# Minibinder design against NudJ

The target is the phosphatase NudJ from Pasteurellaceae.

Target sequence: MFKPNVTMACVVHCKGKFLFVEEIEYGKRTLNQPAGHLEQGETLLEGASRELFEETGIRAEMASLVKIYQWQAPQTQTEYLRFLFAVELEEWLEPNPQDADITQALWLSEAEFQHYIQQEGQCERSPLVVQSLKDYLSGERYPLSLLNAFEWKQSEANNAAI

Starting binder sequence: VEIEIKDDGQLERLDAKLDEYRRNRGELIRLRFRGVSNRIAYRYYKVIRRNFGAEARALFKKYMEKVRAKEMTMEQAVERVLEEILNQ

The two are predicted to dock like this:
Amino acid sequence: MFKPNVTMACVVHCKGKFLFVEEIEYGKRTLNQPAGHLEQGETLLEGASRELFEETGIRAEMASLVKIYQWQAPQTQTEYLRFLFAVELEEWLEPNPQDADITQALWLSEAEFQHYIQQEGQCERSPLVVQSLKDYLSGERYPLSLLNAFEWKQSEANNAAI
Amino acid sequence: VEIEIKDDGQLERLDAKLDEYRRNRGELIRLRFRGVSNRIAYRYYKVIRRNFGAEARALFKKYMEKVRAKEMTMEQAVERVLEEILNQ
């Protein structure tokens, strides 16, 4: 059975800077928005908040949905469905990554991000990192009510014909 | 089945086997790490957590107390999380 990887990511913005997380991939230092896989038993919003906290130490609510991407990594042929959210912070917060695979979390302007990914041995995790920032900056936003975490309780399922 | 781990090359295989197990209660799965970094071992824990959620998190928290006390390695902690989940 084919099952794409569902991921959540968020553009975390404060006063013209964006929060990125650094991870080593194939010997290179790579940046991404705080992001990770949907886990068993959680909603998209729960997963987004969990990954944000795990990778940066920041507890914040998603403000809006920016975009949904369907894509495939050519190196592995792995297929993804990426849900991109926006987080708007009023104050700069000191990052404190909890995940062992995150080497650091960085507040970067767009220019600082571009400078980082142009350095030898450094790049974006995927083309979607750059595209995610572009889509956020375009101003396109969708309400979170588009996402419905519908609950079908077991007591109701016991009464169903199926 | 025993999955031998020398690098991050078994992540997708493990994910597929855990999904099958979760759906059908099929073949038992055991990990054997062969000297990987804590970062790589943690990636395998995340695959287990993706498939088993809060149960995996609770078990990992328990074993990480032993890792911080230097009574167990990260590799051993990840092996024990999966072993305990599947032996239930």

All structures here are predicted, and every outcome rests on their computed interface scores, not on measurement.

## 1. Binder positions 46 and 50

The first step changes K to R at position 46 and R to E at position 50. K46 forms salt bridges with target D99 and D101, while binder R50 hydrogen-bonds to target H37, rests against H37 and E39, and pairs backbones with Q40. The variant is far inferior by the score, with no reliable pose. Placing an acid beside target E39 may be the larger problem, but the mutations are not separated. The starting sequence remains the working design, the best so far.

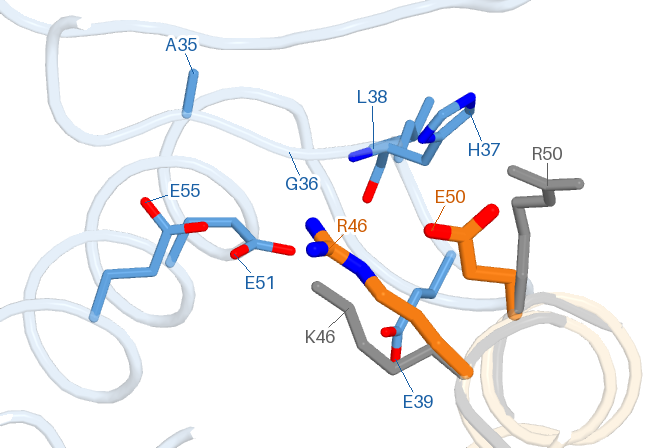
K to R at 46 and R to E at 50, overlaid on the earlier pose near target H37, L38 and E39, with old side chains gray, new ones orange and target residues blue. Throughout, dashed lines are the polar contacts of just the one model drawn; the discussion ignores those that don't recur across predictions.

## 2. Binder position 19

The mutation is D to N at position 19, in helix 1, where the aspartate forms a salt bridge with target K3. The prediction comes out about level, so D19 stays. N19 only grazes K3, and binder Y42 loses its hydrogen bond to target D99, suggesting neither contact is essential.

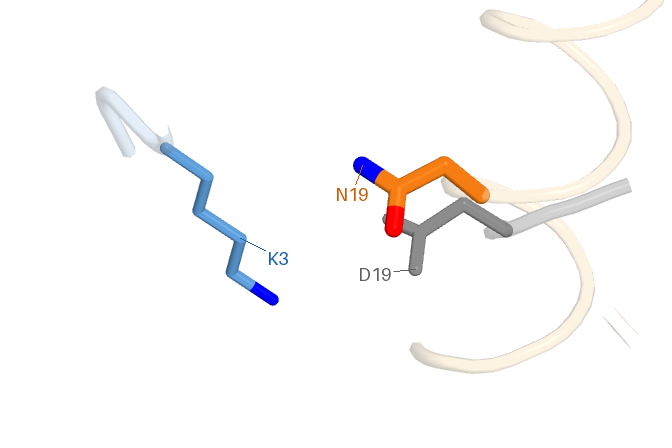
D to N at 19, beside target K3.

## 3. Binder positions 12 and 50

This step pairs E to P at position 12 with R to E at position 50. E12 hydrogen-bonds to target T78, and binder R50 holds target H37, E39 and Q40. The pair comes out far behind in the prediction, without a dependable pose, and is dropped. Proline may disrupt helix 1, though the glutamate shared with step 1 is equally suspect.

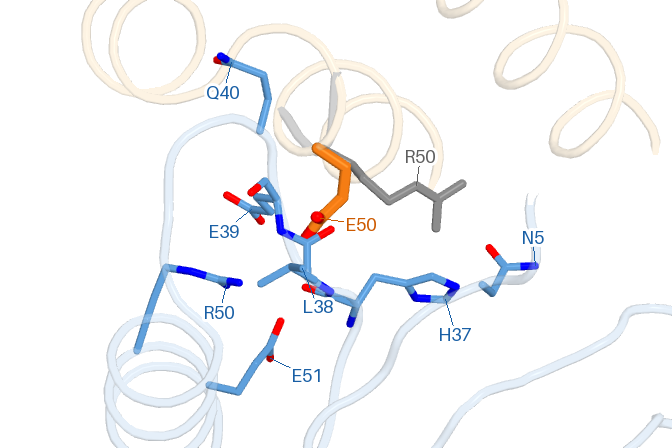
R to E at 50, overlaid on the earlier pose near target H37, E39 and Q40.

## 4. Binder positions 51 and 52

The mutations are N to Y at position 51 and F to Y at position 52, both in helix 2, where the original residues brush target Q40. By the score this variant is superior, and it becomes the working design. Both tyrosines still only brush Q40, and binder R50 stops packing against target E39, so the contacts do not explain the gain. Neither tyrosine can be credited alone.

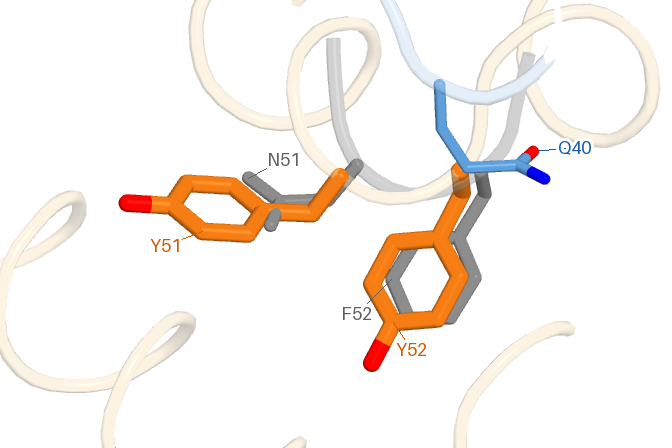
N to Y at 51 and F to Y at 52, beside target Q40.

## 5. Binder position 39

Here the change is R to F at position 39, whose arginine lies against target D101. The variant comes out behind in the prediction, and R39 stays. Phenylalanine also lies against D101, but a neutral ring probably suits this acidic patch less than a positive charge does.

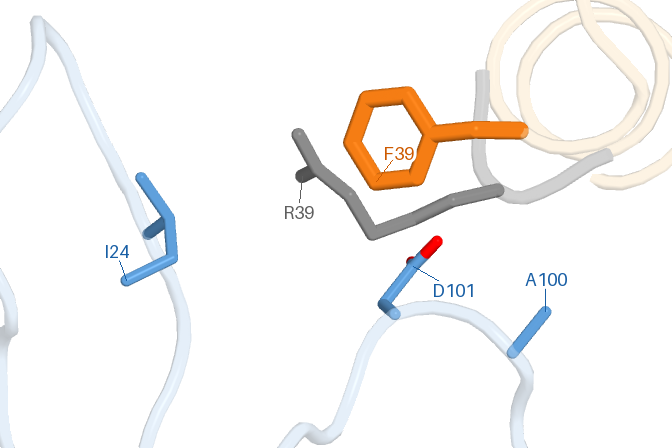
R to F at 39, near target I24, A100 and D101.

## 6. Binder positions 50 and 57

This step combines R to Y at position 50 with R to K at position 57. Binder R50 engages target H37 and Q40, while R57, in helix 3, bridges to target E39 and sits against the target's own R50. The result is far inferior by the score and is discarded. No convincing pose emerges, possibly because neither replacement reproduces arginine's reach and hydrogen bonding.

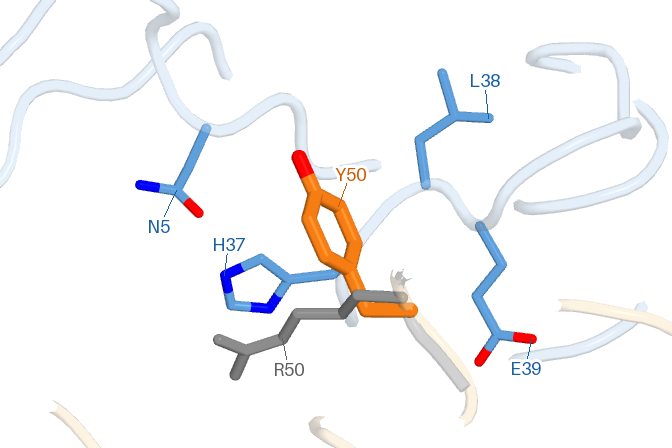
R to Y at 50, overlaid on the earlier pose near target N5, H37, L38 and E39.

## 7. Binder position 53

The mutation is G to R at position 53, a loop residue in marginal contact with target E39 and Q40. It comes out behind the working design in the prediction, so glycine stays. R53 gains salt bridges with target E39 and E42, but approaches the positive target R50, and binder R57 loses its bridge to E39. The two binder arginines may compete, or the turn may need glycine's flexibility.

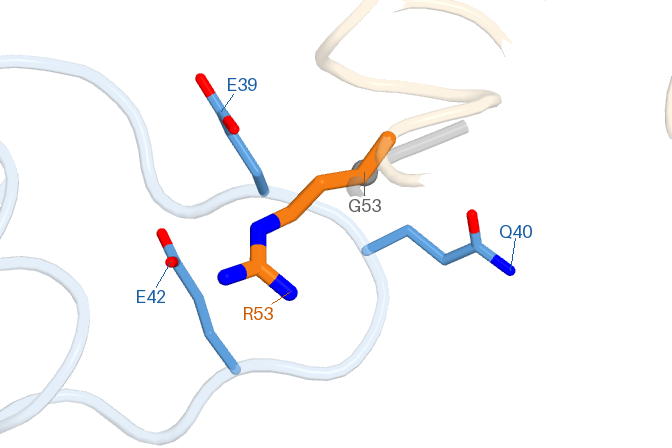
G to R at 53, near target E39, Q40 and E42.

## 8. Binder position 12

This step changes E to R at position 12, which now leans on target T76. The score is essentially unchanged, and E12 is retained. Arginine keeps that contact and adds a hydrogen bond to the T76 backbone. This neutral site appears to accept either charge.

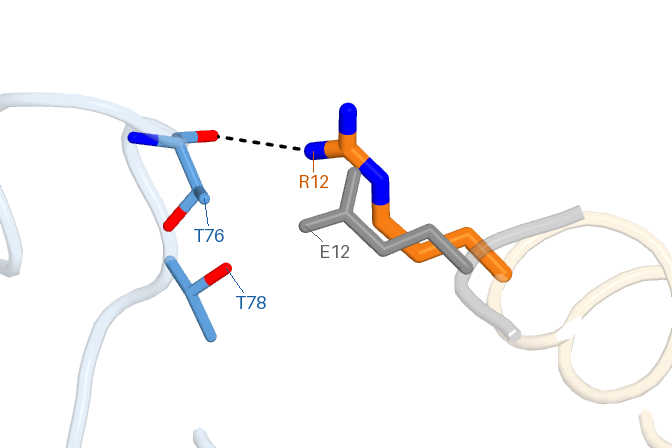
E to R at 12, near target T76 and T78.

## 9. Binder positions 15 and 54

The mutations are D to S at position 15 and A to F at position 54. D15 grazes target N5, and A54 has no lasting target contact. The pair is inferior by the score and is set aside. Neither new residue holds the target, although binder R43 now rests on target D101. The contacts offer no clear cause.

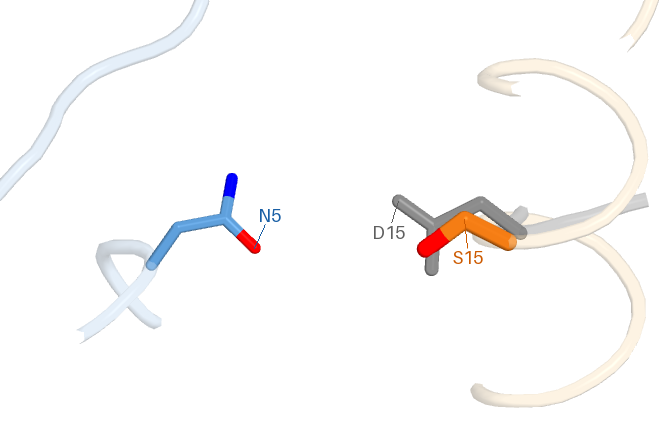
D to S at 15, near target N5.

## 10. Binder positions 22 and 57

Next come R to M at position 22 and R to H at position 57. R22 skims target Q40, and R57 bridges to target E39 beside target R50. In the prediction the variant comes out behind, so both arginines stay. Neither replacement keeps a steady contact, and the pose shifts, bringing binder R13 against target Y26 and binder R43 against target D101. Losing the E39 bridge plausibly contributes, as in step 7.

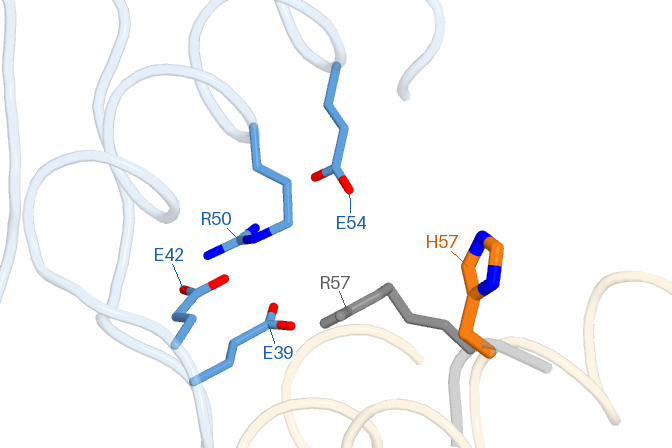
R to H at 57, near target E39, E42, R50 and E54.

## 11. Binder positions 19 and 50

This step makes D to F at position 19 and R to K at position 50. D19 pairs with target K3, and binder R50 with target H37 and Q40. The variant is far inferior by the score, has no credible pose and is dropped. Positive charge alone may be insufficient at position 50, though the bulky F19 could also be responsible.

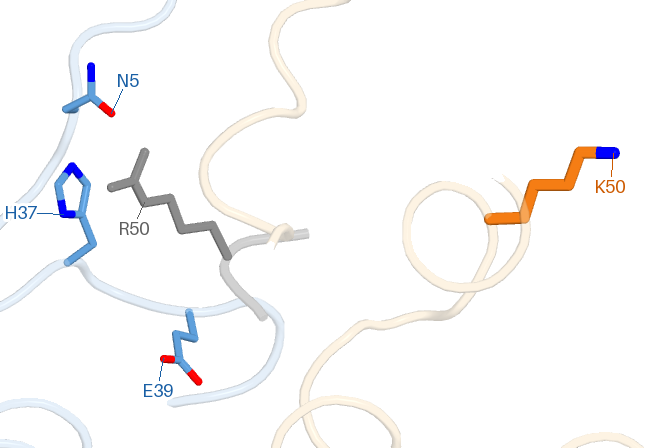
R to K at 50, overlaid on the earlier pose near target N5, H37 and E39.

## 12. Binder positions 19 and 52

The mutations are D to T at position 19, the partner of target K3, and Y to H at position 52, which brushes target Q40. Together they come out far behind in the prediction and are discarded. The pose is uncertain. Since asparagine is tolerated at 19, the lost salt bridge seems an insufficient explanation. Threonine may weaken helix 1, or Y52 may support the fold.

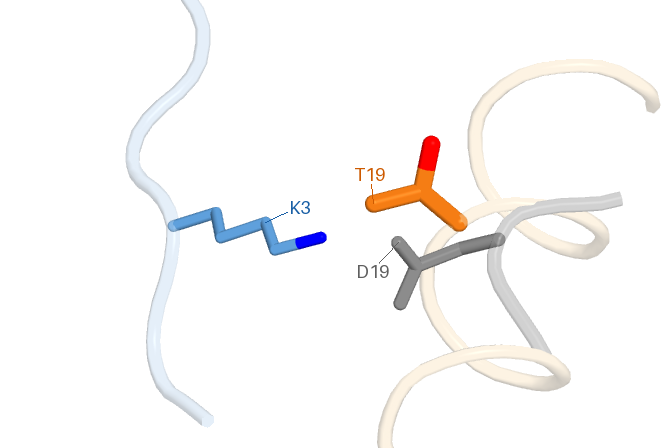
D to T at 19, overlaid on the earlier pose beside target K3.

## 13. Binder position 43

The change is R to K at position 43, where arginine bridges to target E25 and lies near target R125. The prediction is roughly even, and R43 remains. Lysine keeps the bridge without the close approach to R125, so either basic residue seems adequate.

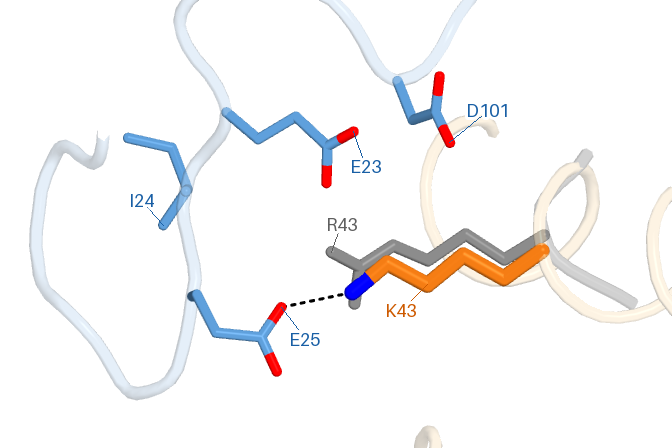
R to K at 43, near target E23, I24, E25 and D101.

## 14. Binder position 42

This step changes Y to R at position 42, in helix 2. The tyrosine hydrogen-bonds to target D99 and lies against D99 and A100. The variant comes out ahead in the prediction and becomes the working design. R42 keeps the A100 contact and forms a salt bridge with target D101. Binder R39 trades its packing on D101 for bridges to target E23 and E25, while binder R43 loses its bridge to E25. The added charge probably lets the helix engage this acidic cluster more fully.

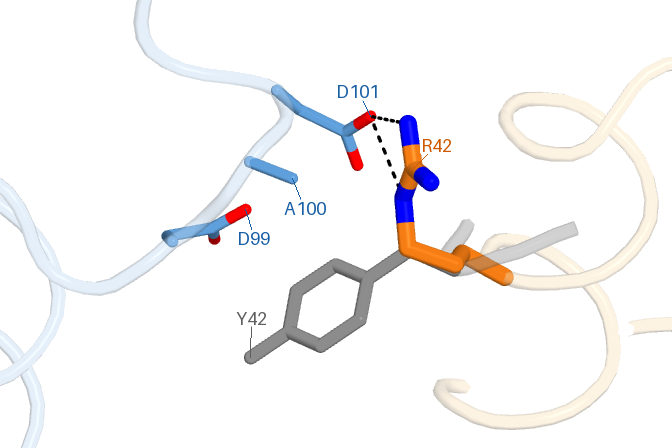
Y to R at 42, near target D99, A100 and D101.

## 15. Binder position 11

The mutation is L to A at position 11, a helix 1 residue with no steady target contact. By the score it is far inferior, so leucine stays. Alanine makes no steady contact either, yet the bridges from binder D19 to target K3 and from binder R39 to target E23 disappear. L11 likely supports the packing that positions the helices.

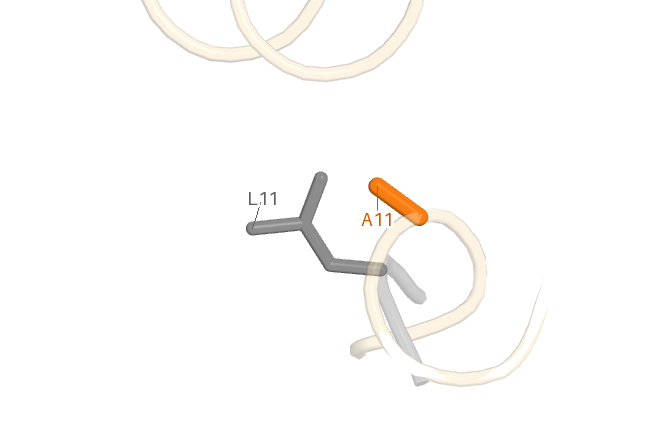
L to A at 11, with no target residue close enough to draw.

## 16. Binder positions 50 and 52

This step joins R to E at position 50 with Y to G at position 52. Binder R50 holds target H37 and Q40, and Y52 skims Q40. The pair comes out far behind in the prediction and is dropped. No reliable pose forms. Repulsion from target E39 and a glycine-weakened helix end are both plausible causes.

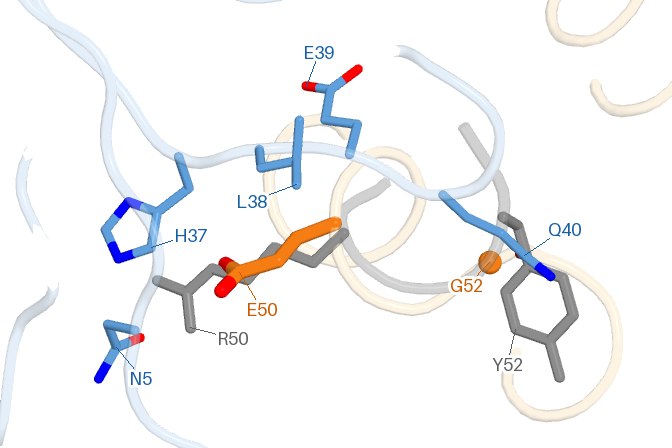
R to E at 50 and Y to G at 52, near target H37, E39 and Q40.

## 17. Binder position 70

Here the mutation is K to G at position 70, a loop residue without lasting target contact. It ties approximately with the working design by the score, and K70 is kept. Glycine also stays clear of the target, so this side chain seems to matter little.

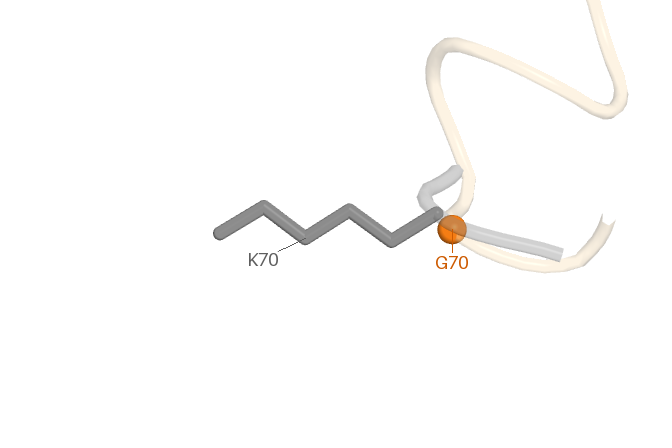
K to G at 70, with no target residue close enough to draw.

## 18. Binder positions 51 and 52

The mutations are Y to H at position 51 and Y to E at position 52, where both tyrosines lightly touch target Q40. The variant is far inferior by the score, and the tyrosines stay. No trustworthy pose results. Such light contacts hardly explain the loss, so the rings may instead stabilize the end of helix 2.

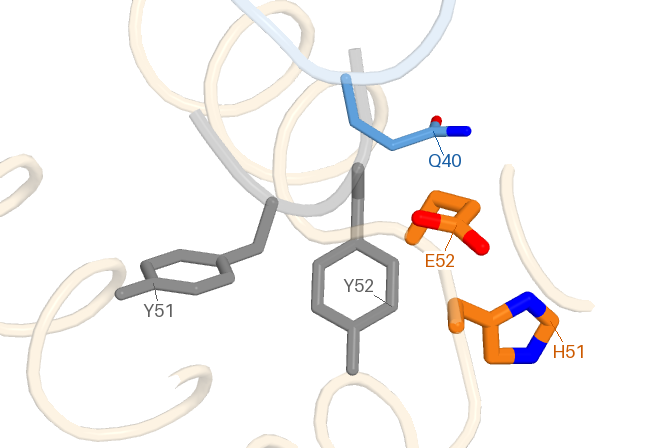
Y to H at 51 and Y to E at 52, overlaid on the earlier pose beside target Q40.

## The resulting design

The best design overall is that of step 14, carrying Y to R at position 42, N to Y at position 51 and F to Y at position 52. It comes out far ahead of the start in the prediction, with a confidently modelled interface.

Final binder sequence: VEIEIKDDGQLERLDAKLDEYRRNRGELIRLRFRGVSNRIARRYYKVIRRYYGAEARALFKKYMEKVRAKEMTMEQAVERVLEEILNQ

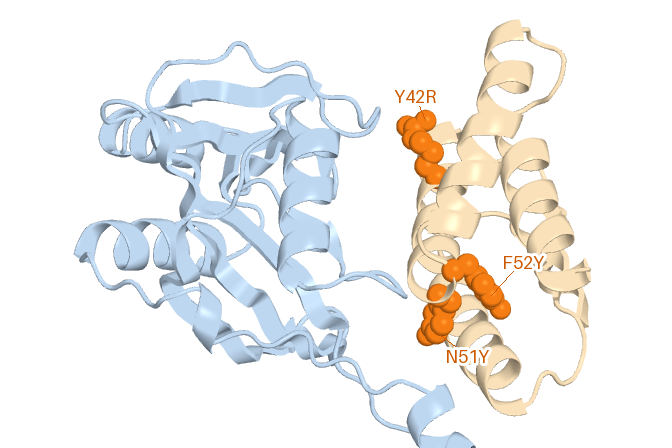
The whole final complex, with the target pale blue, the binder pale orange and side chains that differ from the start as orange spheres.

## What NudJ wants from a binder

The predictions favor a basic face on helix 2, set against two acidic patches. At one, binder R39, R42 and K46 pair with target E23, E25, D99 and D101, and arginine outperforms the aromatic residues tried at both 39 and 42. At the other, binder R49 bridges to target E39 and E54, while binder R57 from helix 3 also bridges to E39. Binder R50 hydrogen-bonds to target H37 and pairs backbones with Q40. Every variant replacing it loses a reliable pose, although each also carries a second mutation.

The predictions also favor L11, G53 and the tyrosines at 51 and 52, despite their scant target contact. Variants with histidine, glycine or glutamate at 52 all fare far worse, again alongside other mutations. There is latitude for arginine at 12, asparagine at 19, lysine at 43 and glycine at 70. The changes to avoid are replacing binder R50, shrinking L11 and crowding another arginine into position 53, where added salt bridges come with a poorer prediction.